Our target is the reverse transcriptase zinc-binding domain-containing protein from Sesamum, or possibly one domain of it. The site is a largely helical surface, where aromatic and other hydrophobic side chains lie among positively charged ones.

The target sequence: MGTRWGSLLFLLCLQYFPTTRPQSRLVFTTCGCLFRIPRHCFILWLAILGKLSTLDKPWPAHLGNECVLCSDGQQETHEHLFFICSYSRRCVASIRQKVRFPWPYQDWQRGILWASANWRGTHVVCSAYKALLASLTYHIWQERNRRRFQGIDRPSSTVGSLAVEEVRQRIVSVNLGPSVTTRGLYRLWRIPWPVEGDAD

The starting design, an 86-residue minibinder: MESLEEYLDRLADLMYELFSSESASSEVIEEIFRVVDELEREGLVDSDDLEFFLADLVTEVQNSGEATEEFFRRRFEEFFKEVESQ

Predicted starting complex, target first:
Amino acid sequence: MGTRWGSLLFLLCLQYFPTTRPQSRLVFTTCGCLFRIPRHCFILWLAILGKLSTLDKPWPAHLGNECVLCSDGQQETHEHLFFICSYSRRCVASIRQKVRFPWPYQDWQRGILWASANWRGTHVVCSAYKALLASLTYHIWQERNRRRFQGIDRPSSTVGSLAVEEVRQRIVSVNLGPSVTTRGLYRLWRIPWPVEGDAD
Amino acid sequence: MESLEEYLDRLADLMYELFSSESASSEVIEEIFRVVDELEREGLVDSDDLEFFLADLVTEVQNSGEATEEFFRRRFEEFFKEVESQ
């Protein structure tokens, strides 16, 4: 694969995400961006493939198939969890308020196509939003598992804050060089701008 | 040309690295995707079975917090035996 992100990214423009290819533009550009968190990327990949073990699947056997994140009586599906569920919508709303997260209020498949088209290239703001999508997907699935298997729940504001904070910490750890673009990113994510001599 | 067992052993190592460190390199996830692609291309395992198995592993790790090398090796050995018994 010569230009891994270029060749495979075209596959994300399909109307739906066929299961024959694990490569999707959004996943691969998220995996290759400066702010990647690999385990988040892995779970985003499974979510885009529709392979997470949601309760709408015939395996494993279930007593019921209702979403454990909301009280609306909705069936647990990828489309519901990401991000139509009233709980997940509140997570997105919290994140939107914190870092102006531009995720559209559409179903999962259309949202992924939108992100593929609008978060192109290596621009640091786009890279941060790709990392945030992966982080939110990871933490929503984690909260679903905590509720289902441990009986422990957290409010949507906590899950939203965890997703934002992990990405913020990753941005800091990369230690970007000074630039107008870097300053804009730091302001958006409320990261203190380093003083002279701190910008290695 | 690697065997199914060799690919699964490599995936077990990669999955362990992925979940054992918060600072796992981006090369880990890229290598996971490459191995999955190769397994699919060679037809050594049903890609749906592999992908669902990987999803079950994620659920187990997130539920129990268990992410030891022994855990991943055991689970991949079980999967290998399951595939070979078909």

The structures and binding effects that follow, however plausible, are computed and have not been measured.

At the start, the binder's first helix lies against the target's Pro38, Arg39 and Phe42. Its second covers Phe42 and Trp45, and its third runs from the target's Lys51 to Phe149. Each candidate is built on the best design so far and compared with it.

We begin with Ile29 to Lys in the second helix and Gln62 to Arg in the third. The predicted loss is large. Ile29 packed on the target's Pro38 and Phe42, and Gln62 hydrogen-bonded to its Asn145; now the model cannot place the binder reliably. Positive charge may suit neither spot, but we cannot separate the edits.

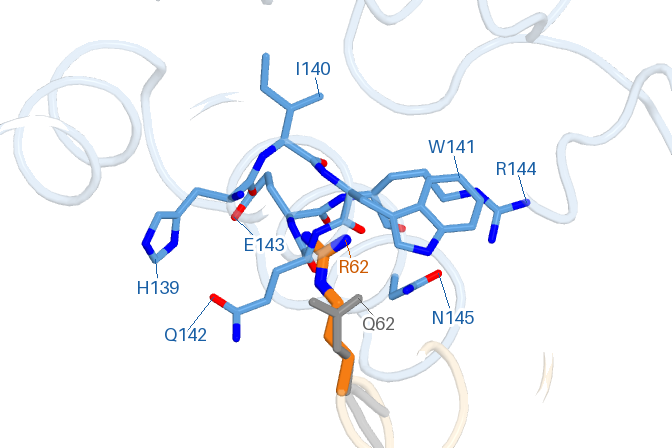
Gln62 to Arg, overlaid on the earlier pose near Trp141, Gln142 and Asn145, with the old side chain gray, the new one orange and target residues blue. Here and below, any dashes link polar atoms that lie close in one sampled model; some don't hold up in repeat predictions, and the text doesn't count them.

Next come Met15 to Leu in the first helix and Val36 to Glu in the second. This candidate is less likely to bind, by the model. The old residues rested on the target's Phe42 and Trp45, respectively. The binder now docks differently, with Leu15 making no lasting contact and Glu36 grazing the target's N-terminal stretch. Losing those hydrophobic contacts may be the cost.

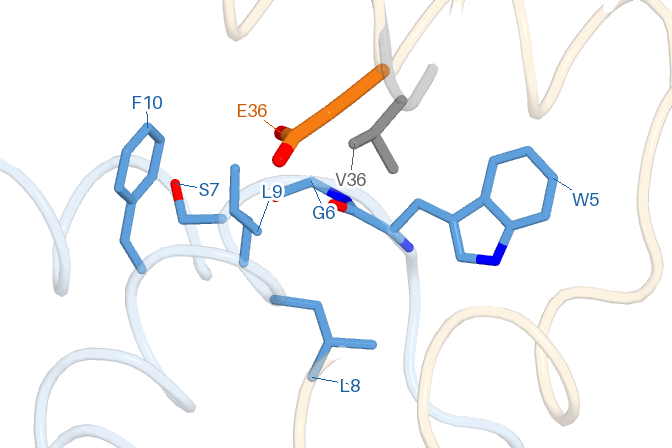
Val36 to Glu near the target's Trp5, Ser7, Leu8 and Leu9, with the old binder overlaid on the new pose.

Phe19 to Met, in the first helix, comes with Asp37 to Lys, in the second. Together they are predicted to boost binding. The pose shifts, and Met19 still packs on the target's Arg39, though without the backbone hydrogen bond. Where Asp37 had no stable partner, Lys37 reaches the target's Leu12, Gln15 and Tyr16. Either edit could be responsible, and both are carried forward.

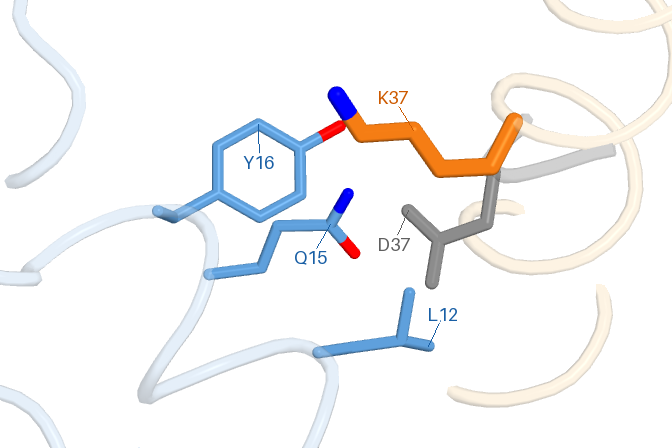
Asp37 to Lys beside the target's Leu12, Gln15 and Tyr16, with the old binder overlaid on the new pose.

Now take Ser21 to Asn, in the loop after the first helix, and Asn63 to Arg, in the third helix. The result is a predicted gain. Asn21 only brushes the target's Arg39, which Ser21 had drifted away from. Asn63 hardly reached the target's Gln150, whereas the longer Arg63 makes a backbone hydrogen bond to it and packs on Phe149. The backbones of binder residues 18 and 19 also bond to Arg39. Credit cannot be divided, and we keep both edits.

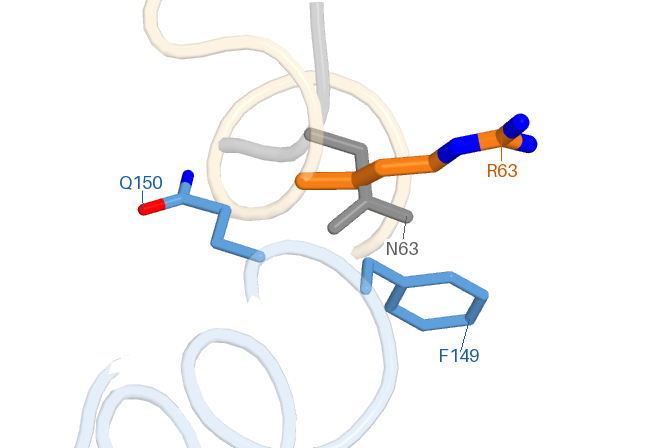
Asn63 to Arg by the target's Phe149 and Gln150, with the old binder overlaid on the new pose.

Changing Glu51 to Gly, in the third helix, is predicted to diminish binding. The glutamate packed on the target's Leu49 and formed a salt bridge with its Lys51. Glycine has no side chain to do either, and it may also loosen the helix.

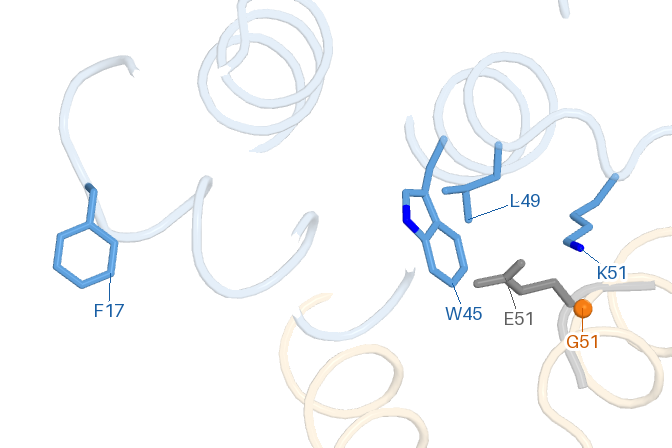
Glu51 to Gly near the target's Trp45, Leu49 and Lys51.

In the first helix, Leu18 to Tyr gives a predicted loss. Leucine fitted against the target's Pro38, Arg39 and Phe42. Tyrosine hydrogen-bonds to the backbone there, but the pose moves and the binder's Met19 loses hold of Arg39. The ring may be too bulky for the original arrangement.

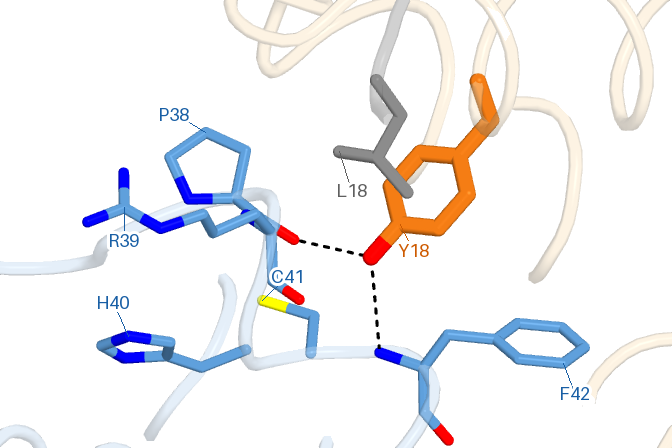
Leu18 to Tyr beside the target's Pro38, Arg39 and Phe42.

With Lys37 to Trp and Glu51 to Phe, the binder is less likely to bind, by the model. Trp37 exchanges a light touch on the target's Gln15 and Tyr16 for packing on Phe17. Phe51 adds packing on Trp45 and Leu46 but gives up the salt bridge to the target's Lys51. Perhaps extra hydrophobic contact cannot replace that charge pairing, though Trp37 may contribute.

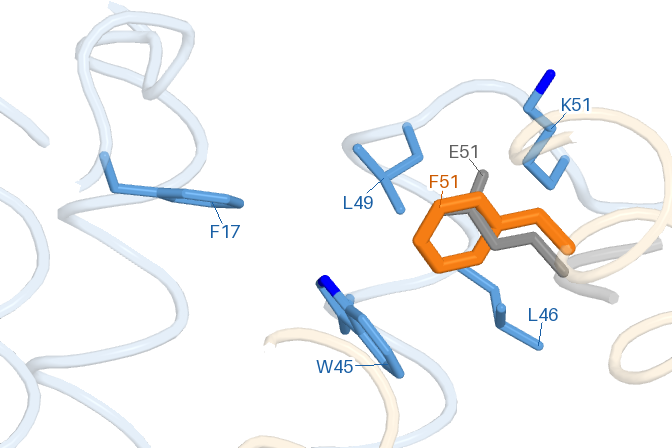
Glu51 to Phe among the target's Trp45, Leu46, Leu49 and Lys51.

The next candidate pairs Ser26 to Glu, in the second helix, with Glu51 to Asp. Predicted binding is essentially unchanged. Glu26 replaces a hydrogen bond to the target's Arg36 with salt bridges to Arg36 and Arg170. The shorter Asp51 pairs with the target's Arg21, but loses Leu49 and the salt bridge to Lys51. The effects might cancel, and neither edit is kept.

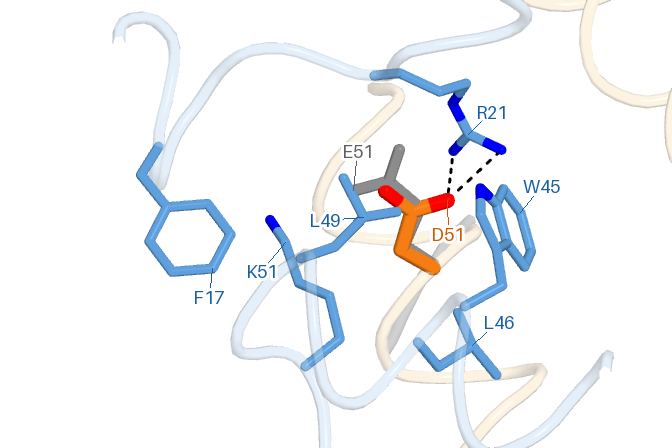
Glu51 to Asp near the target's Arg21, Leu49 and Lys51.

Glu22 to Thr in the loop, with Ala55 to Ser in the third helix, also leaves predicted binding about level. Binder residue 22 only skims the target's Arg39 either way. Ser55 swaps alanine's packing on the target's Leu46 and Lys51 for a hydrogen bond to the Lys51 backbone, apparently an even trade. The best design so far stands.

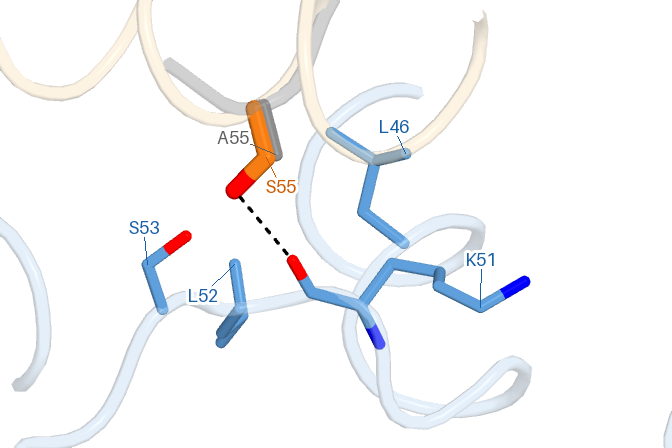
Ala55 to Ser beside the target's Leu46, Lys51 and Leu52.

In the same loop, Ala24 to Trp is predicted to diminish binding sharply. Alanine sat just within reach of the target's Pro38, and with tryptophan no convincing complex emerges. There is probably too little room for so large a ring.

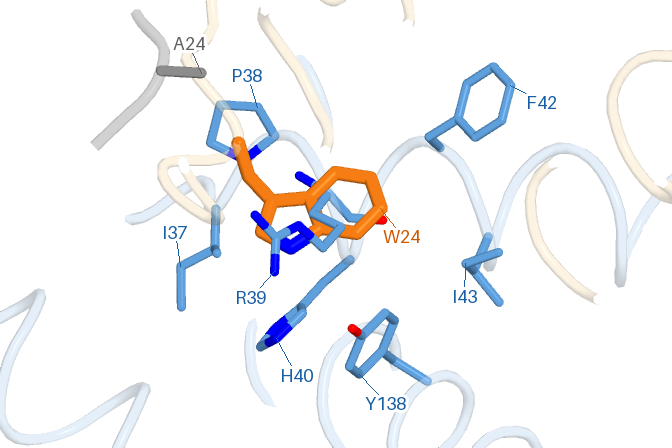
Ala24 to Trp, overlaid on the earlier pose near the target's Pro38, Arg39 and Phe42.

Leu54 to Tyr, in the third helix, brings a large predicted loss. Tyrosine keeps leucine's packing on the target's Phe42 and Trp45 and adds Leu46, so the contacts do not explain the drop. A bigger ring with a polar hydroxyl may sit poorly in this greasy patch.

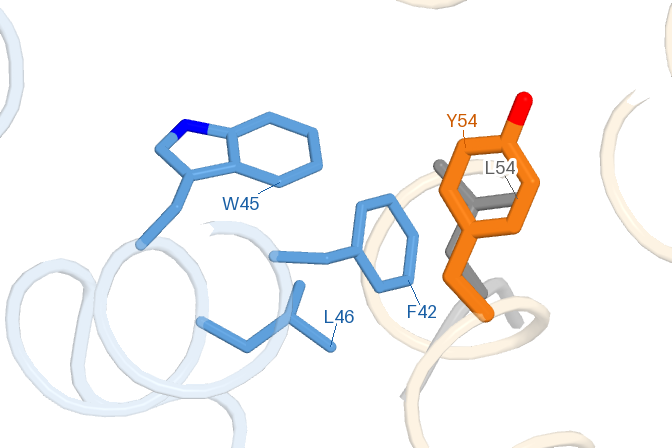
Leu54 to Tyr against the target's Phe42, Trp45 and Leu46.

Then we have Leu54 to Arg with nearby Asp56 to Tyr. By the model, this candidate is far less likely to bind, and its placement is uncertain. The edits put a charge where leucine met the target's Phe42 and Trp45, and remove the carboxylate that hydrogen-bonded to its Ser53. Either could hurt.

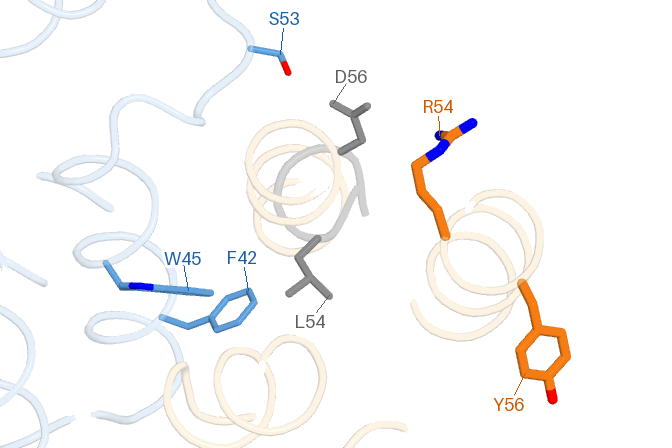
Leu54 to Arg and Asp56 to Tyr, overlaid on the earlier pose by the target's Phe42, Trp45 and Ser53.

Ser26 to Glu now appears alone, and is predicted to boost binding. Serine's hydrogen bond again gives way to salt bridges with the target's Arg36 and Arg170, and the binder's Glu30 also pairs with Arg36. A longer, acidic side chain seems well matched to these arginines, suggesting that Asp51 offset its benefit earlier. Glu26 joins the best design so far.

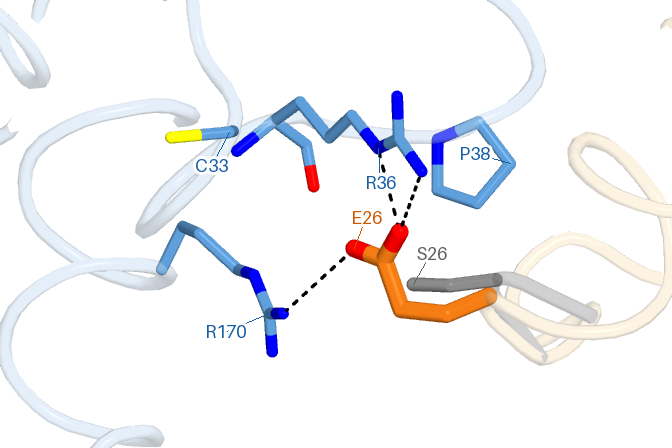
Ser26 to Glu near the target's Arg36 and Arg170.

Combining Leu18 to Ile with Gln62 to Leu produces a steep predicted loss. The model finds no dependable pose. Isoleucine branches closer to the backbone, which may spoil the fit against the target's Pro38, Arg39 and Phe42, while leucine cannot make glutamine's hydrogen bond to Asn145. We cannot tell which matters more.

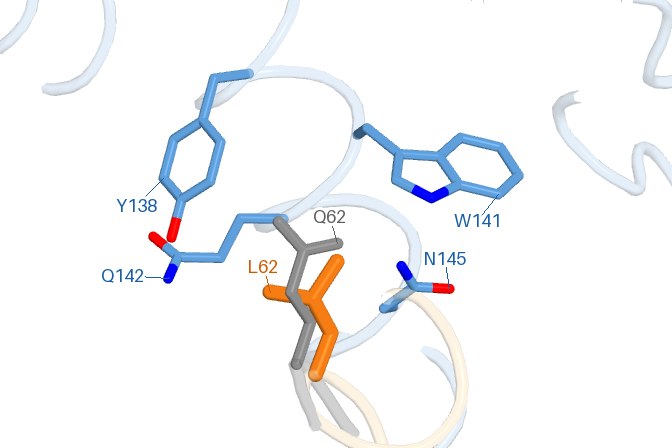
Gln62 to Leu, overlaid on the earlier pose among the target's Trp141, Gln142 and Asn145.

Val36 to Ile and Glu51 to Ile together make the binder much less likely to bind, by the model. Val36 packed on the target's Trp45, and Glu51 by now formed salt bridges with its Arg21, Arg25 and Lys51. With both changed, no clear binding mode remains.

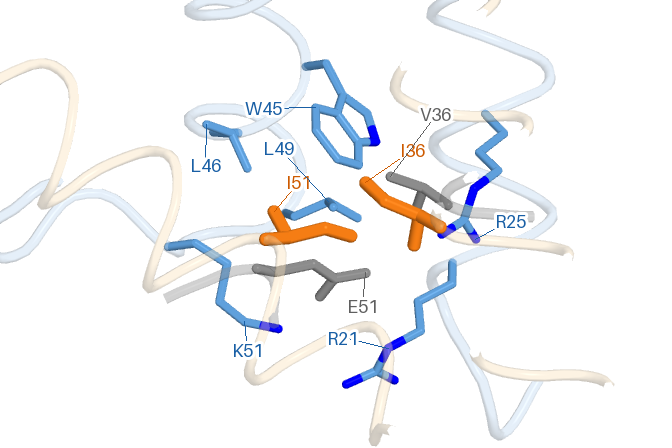
Val36 to Ile and Glu51 to Ile, overlaid on the earlier pose near the target's Arg21, Arg25, Trp45 and Lys51.

On its own, Glu51 to Ile is also a large predicted loss. The pose is again unresolved, so this edit suffices without the one at binder position 36. As with glycine and phenylalanine, the likely problem is that nothing neutral can balance the target's positive charges here.

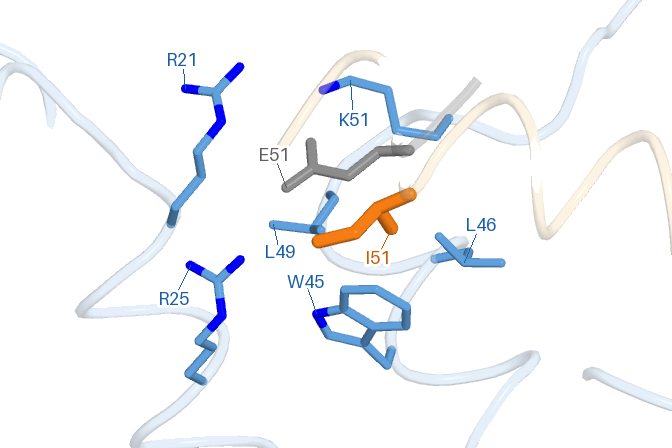
Glu51 to Ile, overlaid on the earlier pose near the target's Arg21, Arg25 and Lys51.

Farther along the third helix, Thr59 to Glu and Gln62 to Phe are predicted to diminish binding greatly. The old residues hydrogen-bonded to the target's Trp141 and Asn145, respectively, and the new pair yields no trustworthy pose. These polar contacts may matter, though neither edit is tested alone.

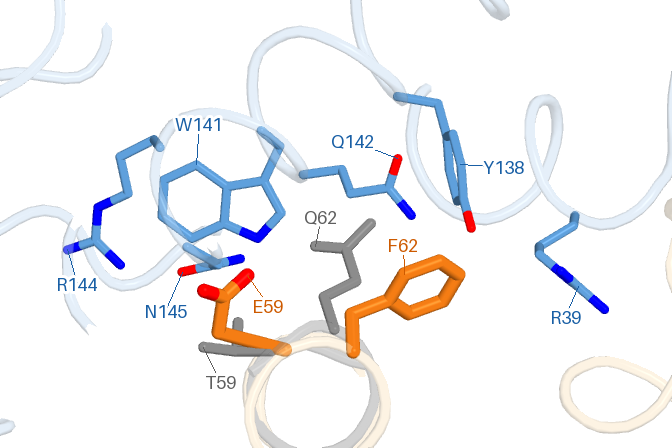
Thr59 to Glu and Gln62 to Phe, overlaid on the earlier pose near the target's Trp141, Gln142 and Asn145.

For Val36 to Arg, the predicted loss is severe. Valine packed on the target's Trp45, but arginine finds no steady partner. The pose shifts, and the binder's Asp48 and Glu51 lose their salt bridges to the target's Arg21. As glutamate hinted earlier, this position seems better suited to a compact hydrophobic residue than a charged one.

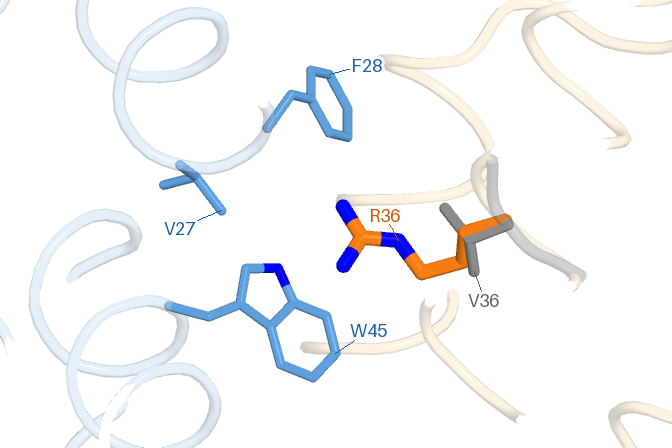
Val36 to Arg near the target's Val27, Phe28 and Trp45, with the old binder overlaid on the new pose.

The best design overall therefore carries Phe19 to Met, Ser21 to Asn, Ser26 to Glu, Asp37 to Lys and Asn63 to Arg. By the model, it is far more likely to bind than the start, and its interface is confidently placed.

The final sequence: MESLEEYLDRLADLMYELMSNESASEEVIEEIFRVVKELEREGLVDSDDLEFFLADLVTEVQRSGEATEEFFRRRFEEFFKEVESQ

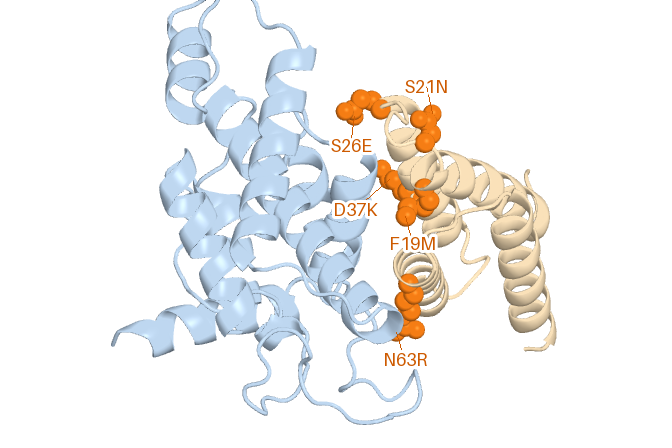
The whole final complex, with the target pale blue, the binder pale orange and side chains that differ from the start as orange spheres.

So what does this target want? The predictions favor a hydrophobic center, with the binder's Met15, Leu18, Ile29, Ile32, Phe33, Val36, Leu54 and Val58 gathered around the target's Pro38, Phe42 and Trp45. Around it they favor acidic residues: Glu26 facing the target's Arg36 and Arg170, and Glu51 facing its Arg21, Arg25 and Lys51, supported by the binder's Glu30, Glu40 and Asp48.

With less certainty, since these positions changed only in pairs, they favor keeping polar Thr59 and Gln62 against the target's Trp141 and Asn145, and Arg63 against its Phe149, despite the like charge of nearby Arg144. They argue against large rings at binder positions 18, 24 and 54, charge at 36, and losing the acid at 51.